Client: The target is Arabidopsis thaliana chloroplastic Thioredoxin-like 1-2, from its thioredoxin domain: ANHLVDSLLNAGDRLVVLDFYSPGCGGCKSLHPKICQLAETNPNVMFLKVNQEELRTMCHGLNVHVLPFFKFYRGAEGKVCSFSCTIATINKFKKALDKHGS

The starting nanobody, numbered sequentially along its chain, is: EVQLVESGGGLVQAGGSLRLFCAASGFTVSSYAMAWLRQAPGKRREWVADIDRRGNTFYADSVKDRFTISRDNAKNTVSLQMNSLKPEDTAIYFCARNRLGFPLFDGYFEELYDYWGQGTQVTVSS

Predicted starting complex, target first:
């Protein structure tokens, strides 16, 4: 949790992708290898995994997202998009990377 | 050298309105995200509203449509217009600077904030 804010500060102008998951989320588990592949082919994008259960205990009043869930941030702009995504709808993720990754 | 000073608090009847101000010195408010938070007696501090560097505004569900955060770059101030006040809005209201320049979550996350004002009391009577 402390690392998340520091990581975002250290990202500079890079796109940052927050990958929300929980240990019991099967869709998150299924999607993980594909996210790793995308991370390898987009080295200028910072990928961060966020355990939603840990975050909920540390953040008072936090709304729970339907997992798998992603938030894209860019330092000058803040949040540039967010969405839910599954392995069947991975093109949503790829399009977001293409649009915001440059 | 960074300083935030809140003002405008007071006693108001339920259904009434109040406007809070936060004067900043030692930095430019438009270079950061600025937030209002509040803490009622015996309760945990909670997030109320943010305004980011670009001027986008964000609100907790409990205040959405009743409160409006705004920023005056010429005066280096942030304000919170509070309408349709309820007794449960009674709290000390704090202005805070967000370390990231944008809100990260729709809830209170202490590590986001590096400077705070002293707070201003808002009391809503029934």
């Amino acid at each position: 949790a402390n690392h998340l804010v520091d990581s975002l500060l250290n990202a500079g102008d890079r796109l940052v992708v927050l990958d929300f998951y929980s240990p019991g989320c099967g869709g998150c588990k299924s999607l993980h290898p594909k996210i790793c592949q995308l991370a390898e082919t987009n080295p200028n994008v910072m990928f961060l995994k966020v355990n939603q259960e840990e975050l909920r205990t540390m953040c008072h009043g936090l709304n729970v997202h339907v997992l798998p869930f992603f938030k894209f941030y860019r330092g000058a702009e803040g949040k540039v998009c967010s969405f839910s995504c599954t392995i069947a709808t991975i093109n949503k993720f790829k399009k977001a990377l293409d649009k915001h990754g440059s | 050298e960074v300083q935030l000073v809140e003002s405008g608090g007071g006693l108001v009847q339920a259904g009434g309105s109040l406007r809070l101000f936060c004067a900043a010195s030692g930095f430019t408010v438009s270079s950061y995200a600025m937030a209002w938070l509040r803490q009622a007696p015996g309760k945990r501090r909670e997030w109320v509203a943010d305004i980011d560097r670009r001027g986008n505004t964000f609100y907790a569900d409990s205040v959405k449509d009743r409160f409006t955060i705004s920023r005056d770059n010429a005066k280096n101030t942030v304000s919170l217009q509070m309408n349709s006040l309820k007794p449960e809005d009674t709290a000390i209201y704090f202005c805070a600077r967000n370390r990231l320049g944008f809100p990260l979550f729709d809830g209170y996350f202490e590590e986001l904030y590096d400077y705070w004002g002293q707070g201003t009391q808002v009391t809503v009577s029934s």

Consultant: All structures and effects on binding here are computed predictions, with nothing measured in an assay.

Client: Is F109R, in the binder's CDR3 loop, deleterious to binding of the target?

Consultant: Yes, it is predicted to be deleterious. Binder F109 rests against target V5, M58 and C59, while the mutant has no reliable pose. Arginine probably suits this nonpolar patch poorly, since burying a charge is costly.

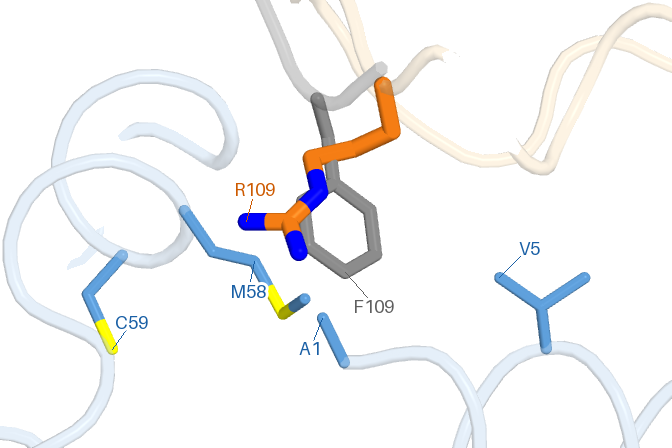
Binder F109R near target V5, M58 and C59, with the old side chain gray, the new one orange and target residues blue. These views use one predicted model apiece and draw its polar contacts as dashes; the text counts only contacts that most of the models share.

Client: Is the interaction likely to be reinforced by F109L with E111Y, both in CDR3?

Consultant: No, it is predicted to be undermined. The substitutions replace the ring lying on target V5, M58 and C59 and the glutamate beside target N2. The mutant cannot be placed with confidence, and neither substitution can be singled out.

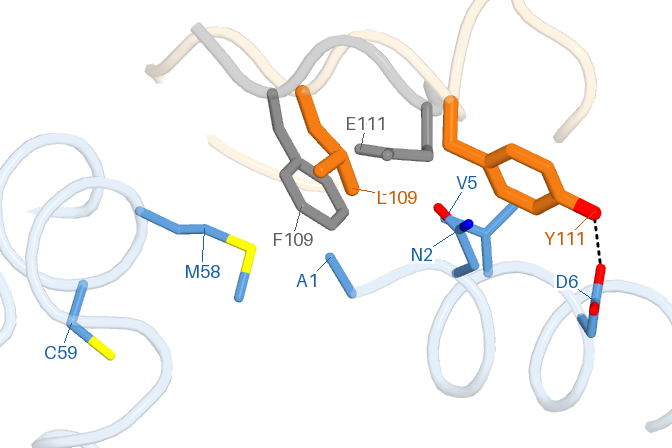
Binder F109L and E111Y near target N2, V5, D6 and M58.

Client: True or false: the F109A mutant would outperform the best design so far in binding the target.

Consultant: False, it is expected to underperform, so the starting design stays. No dependable pose emerges, but alanine's methyl group presumably covers little of target V5, M58 and C59 compared with a phenyl ring.

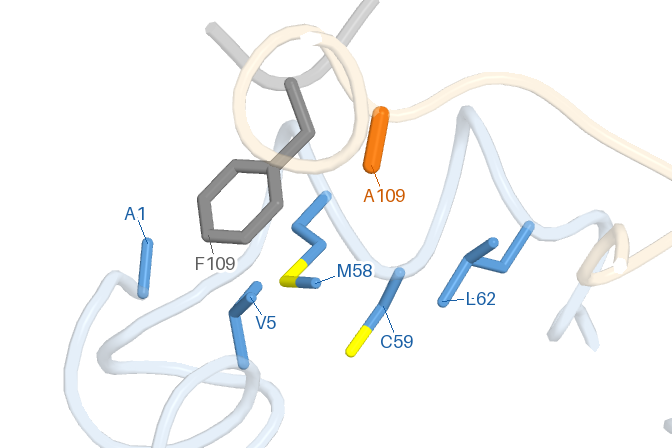
Binder F109A near target V5, M58, C59 and L62.

Client: Are F102Y and L104V together, in CDR3, deleterious to binding?

Consultant: No, they are predicted to be advantageous, and both carry forward. Binder Y102 keeps the ring's contacts with target Y73, G75 and G78. Binder V104 still touches target Y73, but loses leucine's backbone hydrogen bond to it and the contacts with target L4 and L8.

The pose also shifts. Binder F105 reaches target L8 and L18, binder L100 leaves target V5, and binder R99 trades target V5 and a salt bridge with D6 for L9. The smaller valine may let the loop settle differently, though the two effects are not separated.

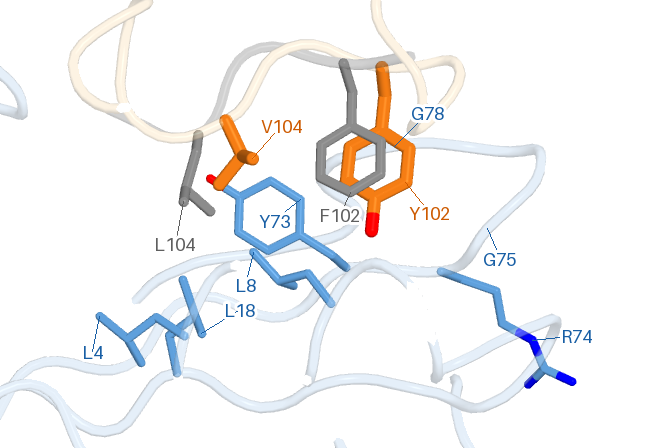
Binder F102Y and L104V near target L4, L8, Y73, G75 and G78.

Client: Is the interaction likely to be reinforced by R99I in CDR3?

Consultant: No, the prediction is that it is undermined. Isoleucine touches target L9 just as arginine does, and binder L112 now reaches that leucine too. These contacts do not explain the decline.

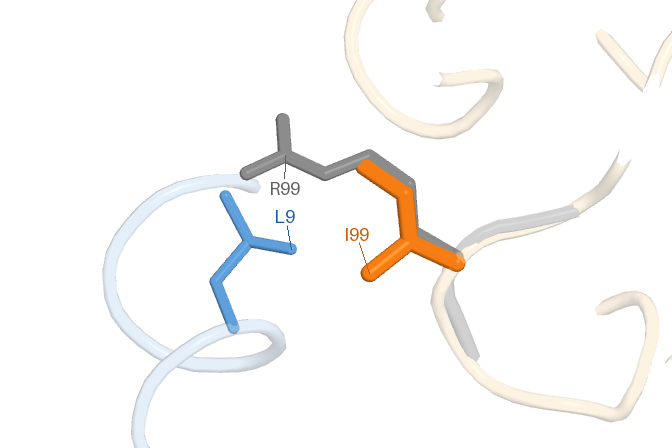
Binder R99I beside target L9.

Client: True or false: the mutant with R99A and Y102T would outperform the best design so far.

Consultant: False, it is modelled to underperform. Binder A99 only grazes target L9, and binder T102 keeps target G78 but loses Y73 and G75. Binder F105 gains target L62 and binder L112 gains target L9, apparently too little to make up for shrinking both side chains.

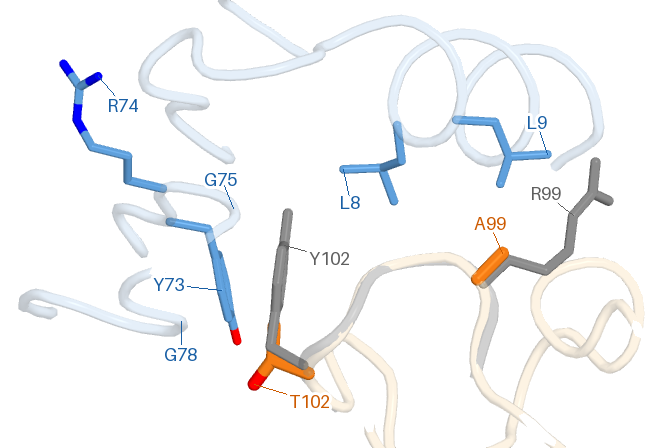
Binder R99A and Y102T near target L9, Y73, G75 and G78.

Client: Is E111Y alone deleterious to binding?

Consultant: Yes, it is predicted to be strongly deleterious. Binder E111 only brushes target N2 and V5, yet the mutant has no trustworthy pose. Perhaps a bulky ring cannot fit among its present neighbours in the loop.

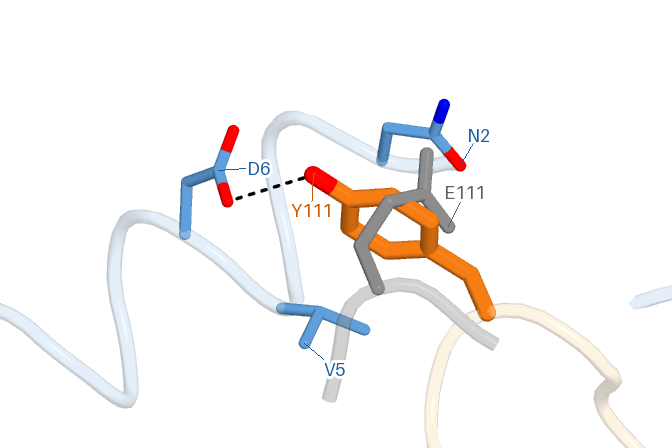
Binder E111Y near target N2, V5 and D6.

Client: Is the interaction likely to be reinforced by L100H in CDR3?

Consultant: No, it is expected to be severely undermined. Binder L100 nestles against target L8 and L9, and with histidine the placement becomes uncertain. A polar ring is probably a poor partner for these leucines on a target helix.

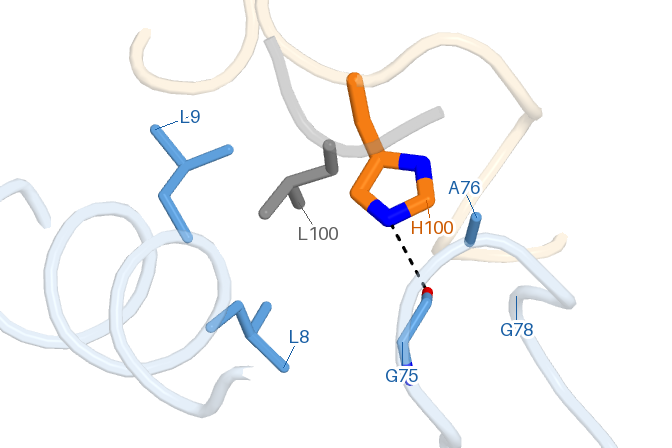
Binder L100H near target L8, L9 and G75.

Client: True or false: the CDR3 mutant with Y108I and E111M would outperform the best design so far.

Consultant: False, it is predicted to underperform by a wide margin. Binder Y108 lies on target M58, while binder E111 hardly meets the target. Losing the ring could be the greater cost, but with paired substitutions and no reliable pose, that is a guess.

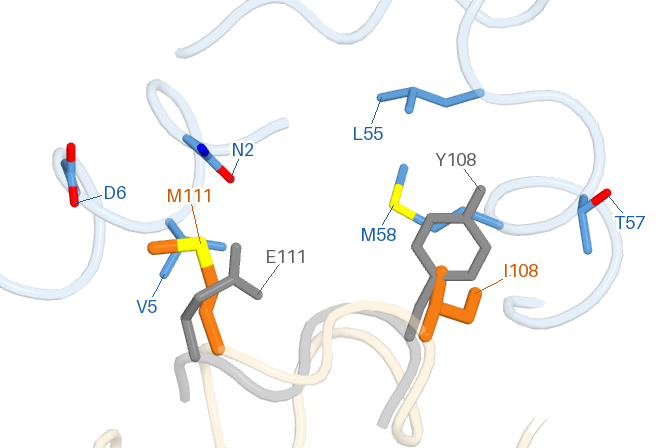
Binder Y108I and E111M near target N2, V5, T57 and M58.

Client: Are Y102F and F109Y together deleterious to binding?

Consultant: Yes, highly deleterious in the prediction, with no convincing pose. Y102F restores the starting ring at target Y73, G75 and G78, while F109Y adds a hydroxyl to the ring lying against target N2, V5 and M58. This pair alone cannot show which matters.

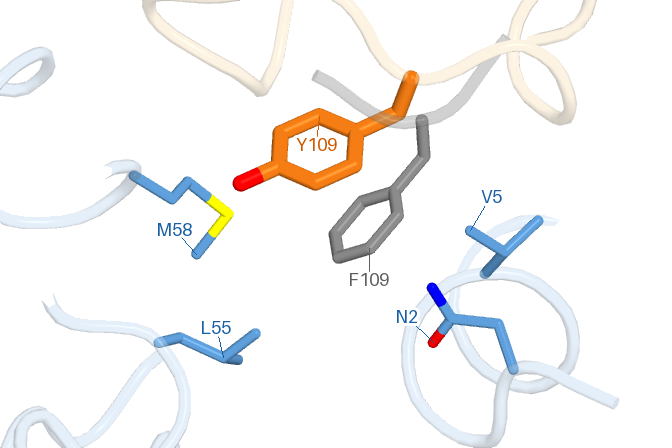
Binder F109Y, laid onto the earlier design's pose, near target N2, V5, L55 and M58.

Client: Is the interaction likely to be reinforced by F105P in CDR3?

Consultant: No, it is predicted to be greatly undermined. Binder F105 sits among target L4, L8, L18 and M58, and the mutant cannot be placed reliably. Proline probably leaves that hydrophobic patch uncovered, and its constrained backbone may also distort the loop.

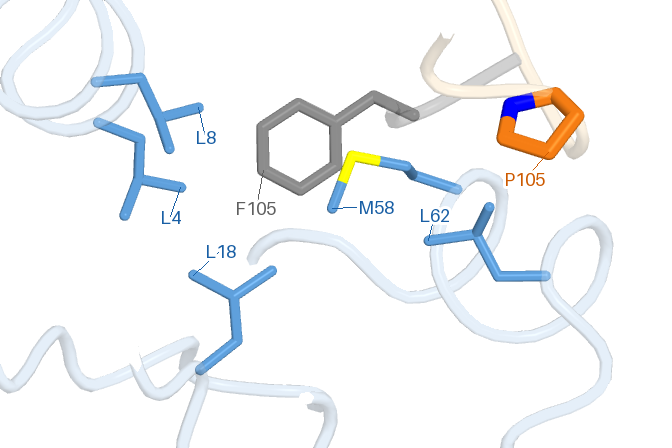
Binder F105P, laid onto the earlier design's pose, near target L4, L8, L18 and M58.

Client: True or false: F109Y by itself would outperform the best design so far.

Consultant: False, it is expected to underperform badly, again without a dependable pose. The added hydroxyl is therefore enough, without Y102F. It may crowd the site by target N2, V5 and M58, or be buried without a hydrogen-bond partner.

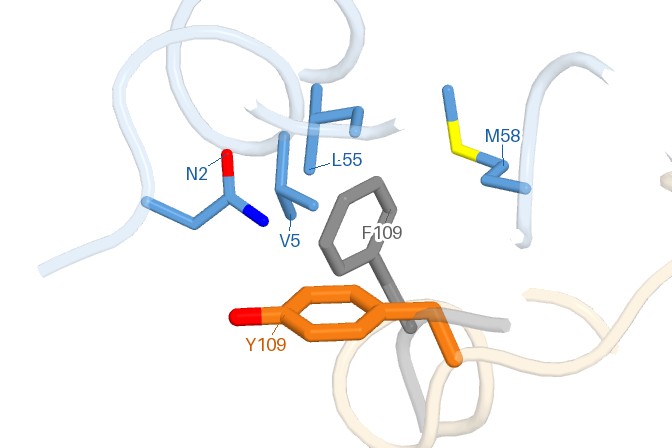
Binder F109Y, overlaid on the earlier design's pose, beside target N2, V5, L55 and M58.

Client: Is S31T in CDR1, combined with F109L, E111Y and L112E in CDR3, deleterious to binding?

Consultant: No, it is predicted to be highly advantageous, and all four carry forward. Binder Y111 lies against target N2, V5 and D6 and hydrogen-bonds to D6, where glutamate makes only glancing contact. Binder L109 keeps target M58 and exchanges N2 and V5 for A1. Binder E112 just skims target V5, which leucine contacts fully, and binder position 31 has no steady contact either way. Binder F105 also gains target V5, and binder Y108 gains target G61.

Context matters, since F109L with E111Y fares worse on the starting design, and E111Y alone fares far worse on the subsequent one. Perhaps binder positions 109 and 112 both need to yield room around target V5 for tyrosine to fit, though the earlier shift in pose may also contribute.

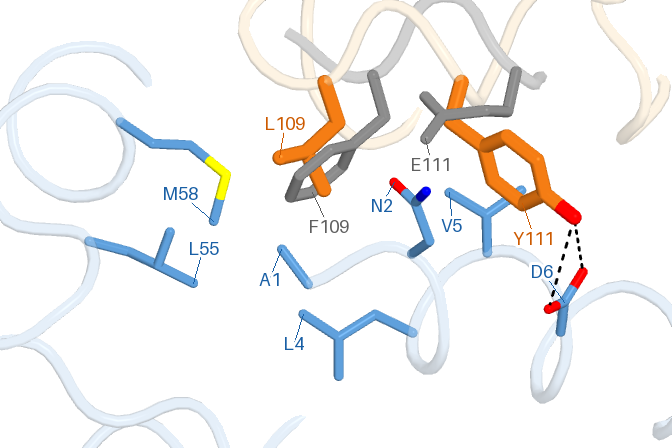
Binder F109L and E111Y near target A1, N2, V5, D6 and M58.

Client: Is the interaction likely to be reinforced by D106Y in CDR3?

Consultant: Yes, it is predicted to be reinforced, and the substitution is kept. Both residues touch target L62, so there is no new partner. An aromatic ring probably suits that leucine better than a carboxylate, which prefers to stay in water.

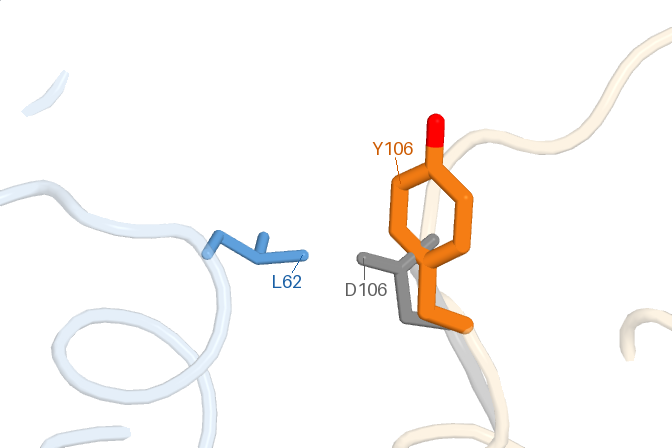
Binder D106Y beside target L62.

Client: True or false: the mutant with V104L and Y111E would outperform the best design so far.

Consultant: False, it is modelled to underperform substantially. Binder L104 touches target L8 and Y73, as valine does by now. Binder E111 keeps target N2 but loses V5 and D6, including the hydrogen bond. Binder R99 regains target V5, L9 and the salt bridge with D6, without rescuing the design. The contacts point to the lost tyrosine, although its effect is not isolated.

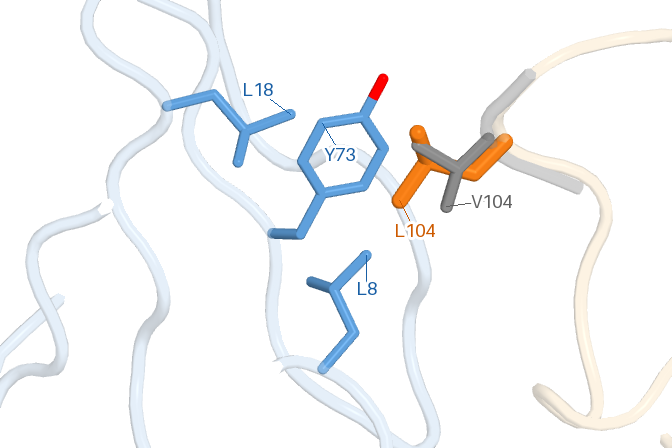
Binder V104L near target L8, L18 and Y73.

Client: Is V104I deleterious to binding?

Consultant: Yes, it is expected to be deleterious. Both side chains meet target L8 and Y73, so the contacts offer no explanation. The space may simply be too snug for an extra carbon.

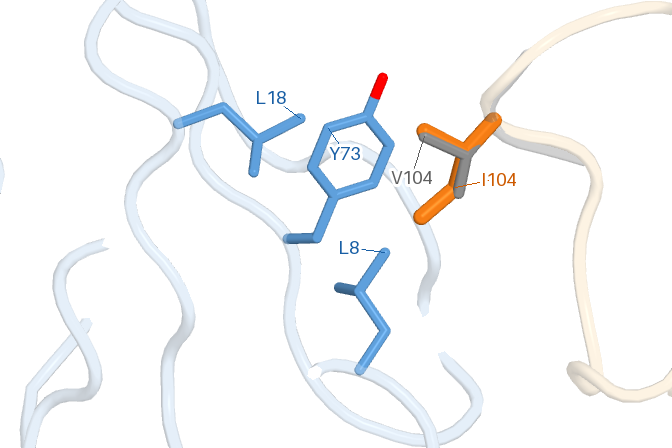
Binder V104I near target L8, L18 and Y73.

Client: Is the interaction likely to be reinforced by L100M, F105L, Y106T and Y111N together?

Consultant: No, it is predicted to be heavily undermined, and no credible pose emerges. The substitutions alter the binder's leucine on target L8 and L9 and remove the rings covering target N2, L4, V5, D6, L8, M58 and L62. Losing so much aromatic surface is a plausible cause, but no one substitution can take the blame.

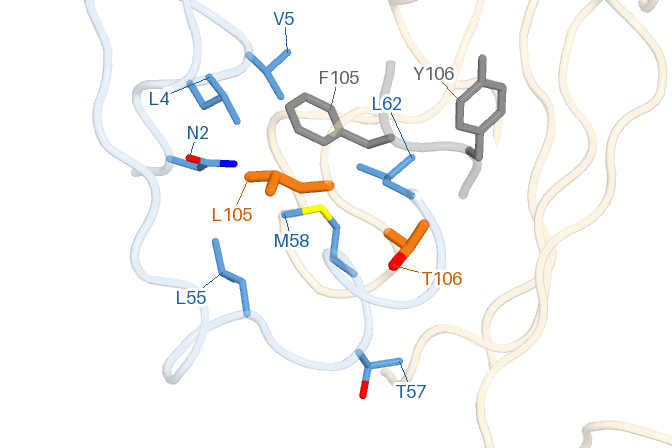
Binder F105L and Y106T near target L4, V5, M58 and L62.

Client: Which design is best overall?

Consultant: The one carrying S31T, F102Y, L104V, D106Y, F109L, E111Y and L112E. It is predicted to bind far better than the starting design, with a confidently modelled interface: EVQLVESGGGLVQAGGSLRLFCAASGFTVSTYAMAWLRQAPGKRREWVADIDRRGNTFYADSVKDRFTISRDNAKNTVSLQMNSLKPEDTAIYFCARNRLGYPVFYGYLEYEYDYWGQGTQVTVSS

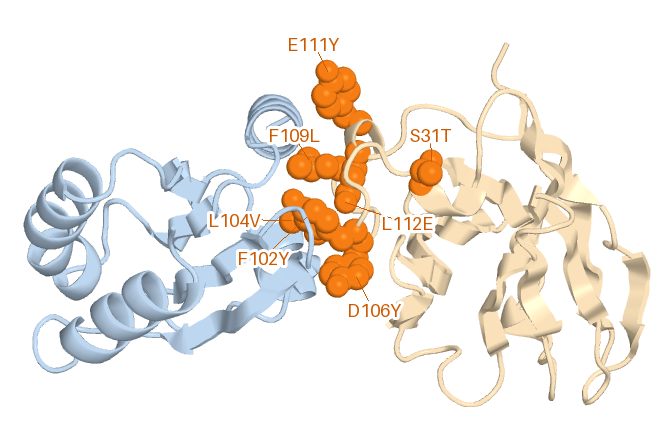
The whole final complex, with the target pale blue, the binder pale orange and side chains that differ from the start as orange spheres.

Client: What does this target want from a binder?

Consultant: The predictions favor a CDR3 that spreads aromatic and aliphatic side chains over the target's helices. Binder L100 covers target L8 and L9, and binder F105 sits among target L4, V5, L8 and M58. Binder Y106 meets target L62, and binder Y108 lies on target T57, M58 and G61. Nearby, they favor a ring at binder 102 against target Y73, G75 and G78, and a compact valine at binder 104 against target L8 and Y73. Binder R53 in CDR2 hydrogen-bonds to the backbone of target G75, though no mutant tests its importance.

Tyrosine at binder 111, hydrogen-bonded to target D6, and leucine at binder 109, on target A1 and M58, are favored only as part of the combination with T31 and E112, so neighbouring positions are best judged together.

The predictions disfavor arginine, alanine or tyrosine at binder position 109, histidine at 100, proline at 105, and isoleucine at 99 or 104, as well as combinations that strip the rings from binder positions 102, 105, 106, 108 or 111.